# Mutations at the interface of a nanobody and a calponin-homology domain

An aspartate on a target helix, ringed by polar and nonpolar binder side chains, marked the site studied here. The target was a calponin-homology (CH) domain-containing protein from Rhabditida, and the binder was a nanobody. All structures and binding effects were computed, and experiments might show otherwise.

Target sequence: MAARTNMFKQMDRVNSSTSPRLMNPNSIKDALLRWVQSRIQGYPNVNVTNFSSSWADGMAFCALIHRFAPDAFDFNKLDAKNRRQNFELAFRVAEEHGICPLLEVDDMILMGDRPDWKCVFTYVQCFYKQFRDHP

Starting nanobody: QVQLVEYGGGSVQAGGYLRLSCVASGSIPSIFRMGWYRQAPGKERELVASIYRVGFTIYADSVKGRFTISRDNAKNTVYLQMNSLKPEDTAVYYCAARPPGGRSSKYWGQGTQVTVSS

Here is the predicted structure of the unmutated complex.
Amino acid sequence: MAARTNMFKQMDRVNSSTSPRLMNPNSIKDALLRWVQSRIQGYPNVNVTNFSSSWADGMAFCALIHRFAPDAFDFNKLDAKNRRQNFELAFRVAEEHGICPLLEVDDMILMGDRPDWKCVFTYVQCFYKQFRDHP
Amino acid sequence: QVQLVEYGGGSVQAGGYLRLSCVASGSIPSIFRMGWYRQAPGKERELVASIYRVGFTIYADSVKGRFTISRDNAKNTVYLQMNSLKPEDTAVYYCAARPPGGRSSKYWGQGTQVTVSS
């Protein structure tokens, strides 16, 4: 049987049914969230539970890119209070590793403690696309 | 090479309105996001509003409900409609964009003065 080339389109088709299946839009969000959680397991003081407040101090972005580029910087020297510096570091390193710069540091700072979840989700999907085959 | 030019500044009475535009020209292959910033005398430049190519908009709390950012992709133009203006909105307004590629700083326009008198 040929491998399916677009699992997300299949998830959308299943979601249009009356049946509570894993393929609904919330399942896509939950799947990406679990992927992130799995990849950053072991990073201290980083607890990702959503695509909004969990990303507000930039530490989650730093953990995620550091997981795939561990020699790019020393994660243990970071401080959650230095939000702008954290975003600048993570977004720069991510772009150097092929992730399209869809999100601006100034916007994250402006949105404060509850950034728009759709902005964050869309950007994190780019990490998944880039690193889905990485051990 | 990217050039940004702001238009539409001026003087108005409190409660009035202005519409700013920012026209982008030059070698701009794709702009994911454009932002309006302002700088009052003696203060740091601050972000006022952003618009993403996919339609997301973001506003500073101080302007929510009064300002609306929009874009016209055919004209490479971003607008800031400013309603219910207050003297505290007095500033030089700048637009900015970051080209793709990540190595460049944001490109800035020259700024346009907005003055709101009481």

Numbering is sequential along each chain and follows no antibody scheme. The aspartate, target D107, formed an acidic patch with E104 and D106, flanked by the nonpolar L102, L103, L110 and M111. Each trial mutated the best design so far, called the parent.

## CDR2 and the acidic helix

Trial 1 combined Y52L and I58L in CDR2. Binder Y52 had hydrogen-bonded to target D107 and the E104 backbone while resting on L102 and L103; binder I58 had lain against target D107, L110 and M111. The predicted outcome was a large loss of affinity. No reliable pose emerged. Leucine cannot make the tyrosine's hydrogen bonds, although either mutation could have been responsible.

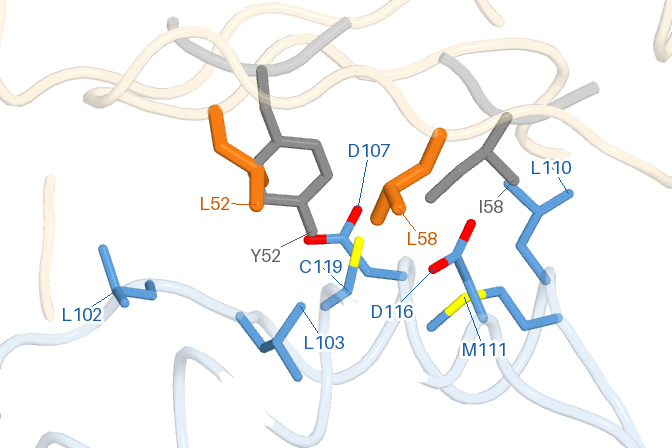
Y52L and I58L, with old side chains in gray, new ones in orange, and target L102, L103, D107, L110, M111, D116 and C119 in blue. Dashes in these pictures mark polar contacts in a single prediction; only those that persist from model to model count as bonds in the text.

Trial 2 paired I58V, at the same helix contact, with G101D in CDR3, where the glycine backbone had hydrogen-bonded to target E95. With both in place, the target was predicted to be engaged far less well than by the parent. The binder could not be placed with confidence. A shortened nonpolar contact or a new negative charge near target E95 may have contributed.

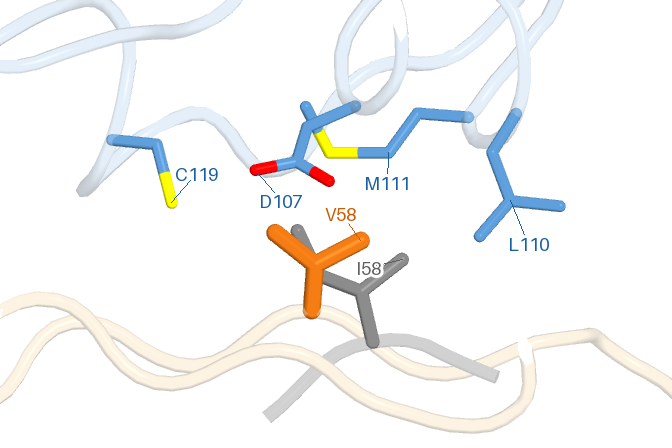
I58V beside target D107, L110, M111 and C119.

Trial 3 made S50T, replacing a serine that had hydrogen-bonded to target D107. In silico, the mutation lowered affinity sharply. The bound arrangement was uncertain. Threonine keeps a hydroxyl, so its extra methyl group probably crowded the site or turned the hydroxyl away.

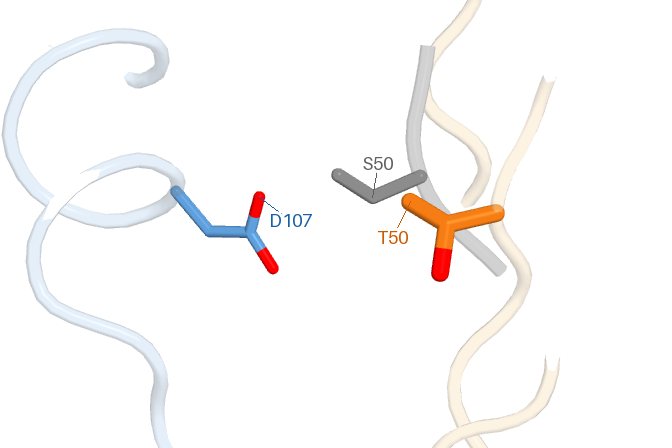
S50T beside target D107.

## The target loop and its surroundings

Trial 4 introduced F32Y in CDR1, whose phenylalanine had rested on target C100 and L102. Against the target, this made for a better predicted binder, and it became the parent. The tyrosine kept those contacts and also reached target P101, suggesting that the slightly longer side chain covered the loop more fully in this pose.

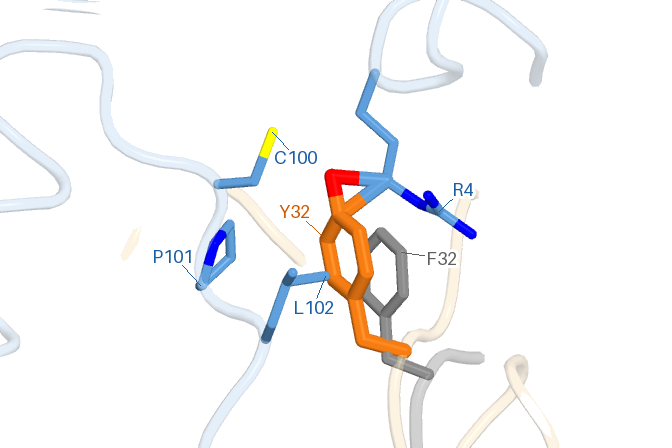
F32Y with target R4, C100, P101 and L102.

Trial 5 combined V54H in CDR2 with R103F in CDR3; neither original residue had made steady contact with the target. The prediction was a large gain of affinity, and both mutations were carried forward. Binder H54 hydrogen-bonded to target D116 and lay against K118 and C119. Binder F103 settled on target E95 and the loop from G98 to P101. A polar ring plausibly suited the aspartate, and a phenyl ring the largely nonpolar loop, but their contributions were not separated.

The pose also shifted. Binder Y32 exchanged target C100 and P101 for T122, binder Y52 reached target C119, and binder F56 reached target M111. Framework Y37 lost its hydrogen bond to target D106.

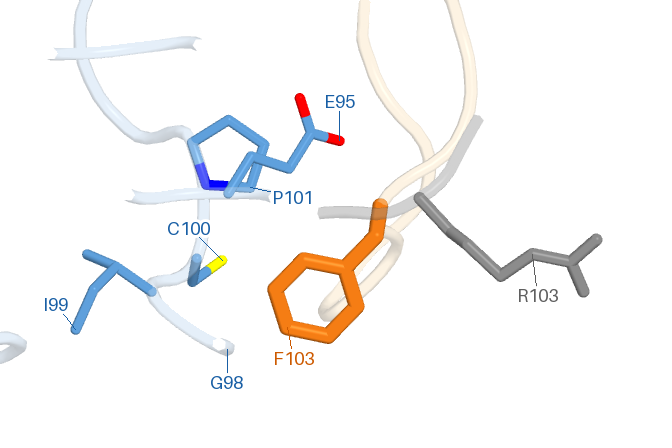
R103F with target E95, G98, I99, C100 and P101, the old binder overlaid on the new pose.

## Arginines facing the acidic patch

Trial 6 made R33N and R98H. Binder R33 had formed a salt bridge with target D107 and touched E104, while binder R98 had formed one with target E104 and touched P101. With these mutations in place, modelled engagement was far weaker than the parent's. No dependable pose was found, possibly because neither replacement offers arginine's reach or steady positive charge.

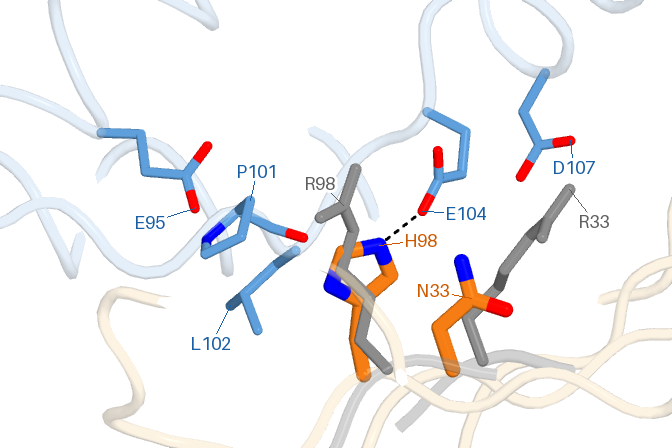
R98H and R33N with target E95, P101, L102, E104 and D107.

Trial 7 replaced the same salt-bridging arginines through R33N and R98Q. Computed affinity fell steeply, and the pose was again unresolved. Neutral amides apparently could not stand in for the charged pair, though neither trial isolated the cost of R33N.

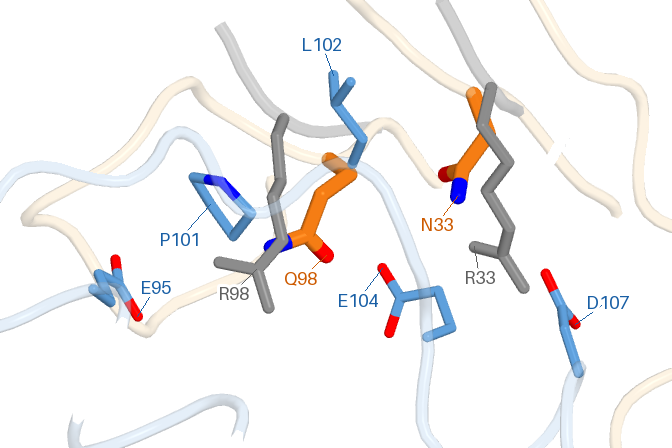
R98Q and R33N with target E95, P101, L102, E104 and D107.

## Side chains in and around the centre

Trial 8 tested Y52I. In the parent, this tyrosine had hydrogen-bonded to target D107 and pressed against L103, D107 and C119. The mutation made for a far worse predicted binder, with no trustworthy pose. A branched aliphatic side chain probably replaced neither the ring's surface nor its hydroxyl.

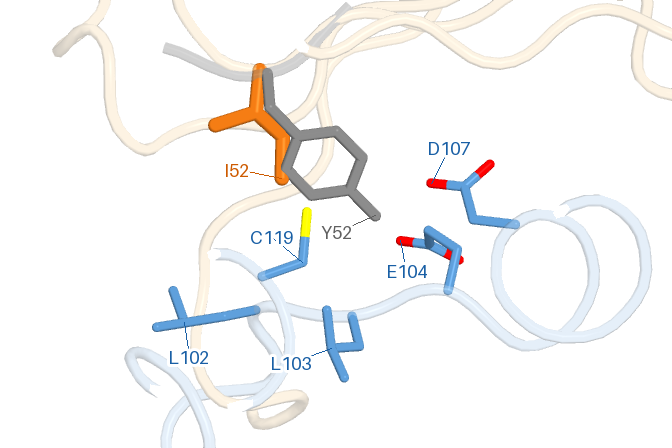
Y52I overlaid on the parent's pose, with target L102, L103, E104, D107 and C119.

Trial 9 joined H54E with I58V. The histidine had contacted target D116, K118 and C119, and the isoleucine target D107, L110 and M111. A large loss of affinity was predicted. Binder E54 gave up the histidine's contacts for a hydrogen bond to target T122, binder V58 kept the isoleucine's partners, and binder F56 gained target C119. Repulsion from target D116 was a plausible cause, but looser packing by valine could not be excluded.

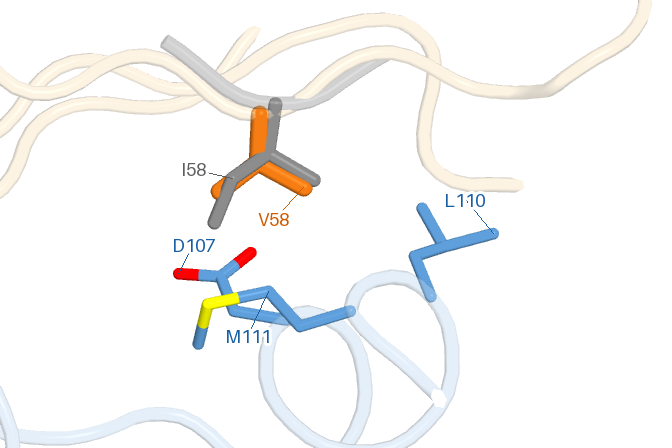
I58V against target D107, L110 and M111.

Trial 10 made R98E, reversing the charge that had paired with target E104. With glutamate in place, the target was expected to be held far more weakly than by the parent. Binder E98 sat close to the like-charged target E104, and binder F103 lost target G98, I99 and C100. Repulsion likely replaced the salt bridge and disturbed the neighbouring CDR3 contacts.

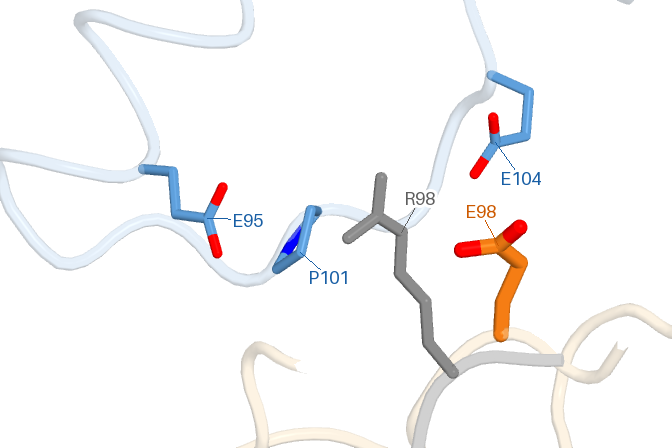
R98E with target E95, P101 and E104.

Trial 11 applied Y52L alone to the tyrosine that had bonded to target D107. In silico, affinity dropped greatly. The leucine touched only target C119, and the pose moved. Binder Y37 and G101 regained their starting hydrogen bonds, but binder Y32 left target L102 and T122, and binder H54 lost its bond to target D116. As with isoleucine, nonpolar bulk alone seemed insufficient here.

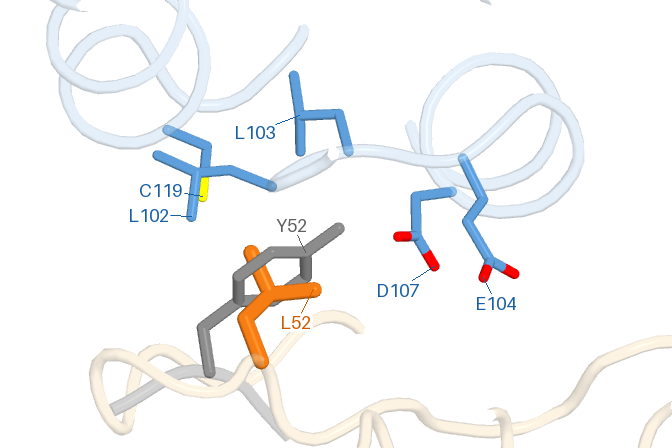
Y52L with target L102, L103, E104, D107 and C119.

Trial 12 combined Y32W with Y52L; the first tyrosine had rested on target L102 and T122, and the second had bonded to target D107. The pair made for a far poorer binder in the model. In a shifted pose, binder W32 had no steady contact and L52 met only target C119. Binder R33 gained a salt bridge to target E104, but binder S50 and H54 lost their hydrogen bonds. The larger ring evidently did not compensate for Y52L.

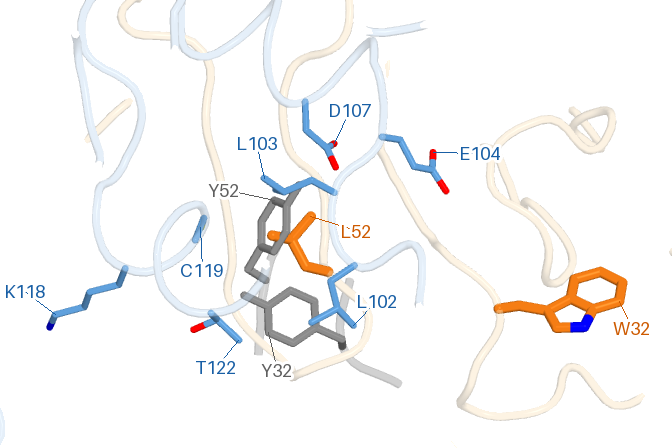
Y52L and Y32W with target L102, L103, E104, D107, K118, C119 and T122.

Trial 13 made R33Y and F56M. The arginine had paired with target D107, and the phenylalanine had covered target M111 and D116. The predicted result was much lower affinity. Binder Y33 touched target E104 but made no salt bridge, and binder M56 lay on target C119 instead. Other contacts rearranged, with binder H54 losing its bond to target D116. The missing charge, the missing ring at position 56, or both could explain the loss.

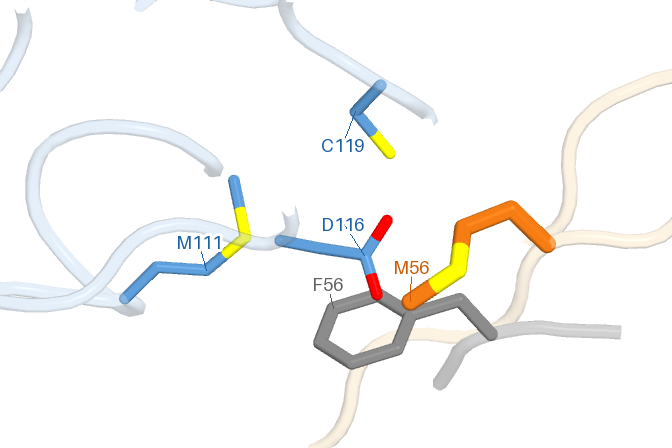
F56M with target M111, D116 and C119.

## The CDR1 and CDR3 rim

Trial 14 paired P29S with G101F. The proline had made no steady contact, and the glycine had only grazed target C100. With both in place, predicted engagement was about the same, and the parent was retained. Binder S29 made no steady contact either, and F101 merely brushed target C100, so the added ring apparently found little to cover. Binder R98 gained packing against target E104, while binder F103 lost target G98, I99 and C100.

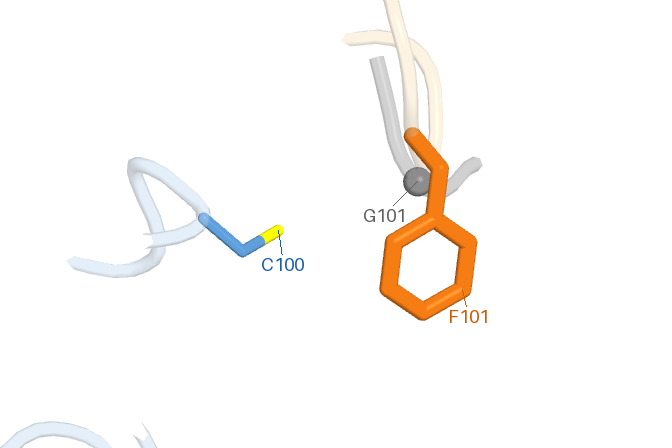
G101F beside target C100.

Trial 15 combined P29S, at that same non-contacting position, with Y32F, whose tyrosine had lain on target L102 and T122. Computed affinity rose, and both mutations were kept. Binder F32 held the same partners, S29 had no steady ones, and binder L47 lost target L110. These contacts did not explain the gain. The hydroxyl favored in trial 4 may have stopped helping once the pose shifted, or serine may have relaxed CDR1.

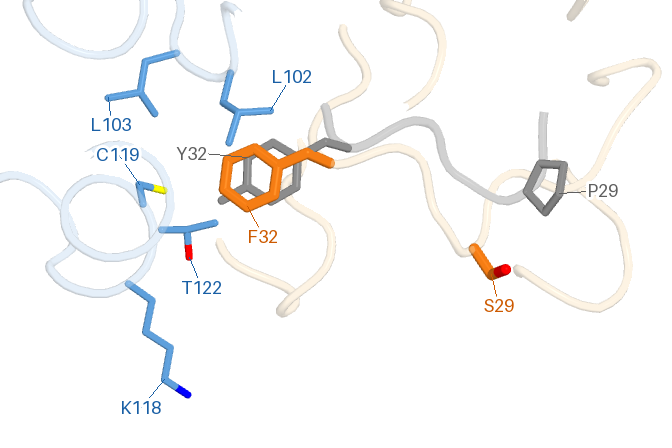
Y32F and P29S with target L102, L103, K118, C119 and T122.

## The whole interface

The best design came from trial 15 and was predicted to bind far better than the start. It carried P29S, V54H and R103F, with position 32 restored to phenylalanine.

Final nanobody: QVQLVEYGGGSVQAGGYLRLSCVASGSISSIFRMGWYRQAPGKERELVASIYRHGFTIYADSVKGRFTISRDNAKNTVYLQMNSLKPEDTAVYYCAARPPGGFSSKYWGQGTQVTVSS

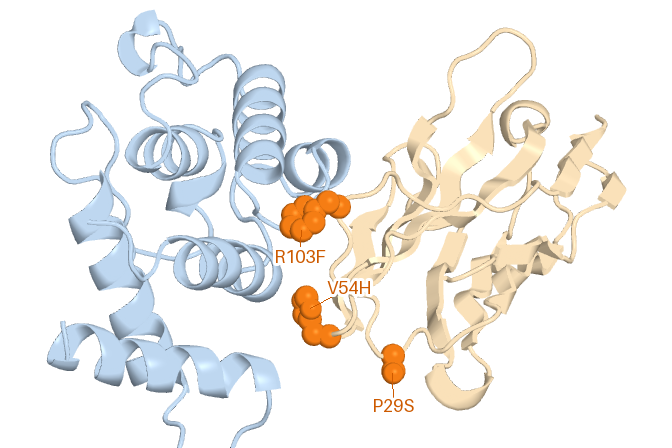
The final complex, with the target in pale blue, the binder in pale orange and side chains differing from the start as orange spheres.

The predictions favored a binder that met target D107 and E104 with positive charge and hydrogen-bond donors: arginines at binder positions 33 and 98, a small serine at 50 and a tyrosine at 52. Binder K106, never varied, also paired with target E104. Around this centre, the favored designs kept nonpolar F56 and I58 against the target helix bearing M111, and phenylalanine or tyrosine at binder position 32. The largest predicted gain came jointly from histidine at 54, facing target D116, and phenylalanine at 103, covering the target loop from G98 to P101.

The predictions argued against aliphatic residues at binder position 52, threonine at 50 and glutamate at 98. Replacing binder R33, F56 or I58, or placing acids at 54 or 101, also appeared unfavorable, although these changes were tested only alongside other mutations.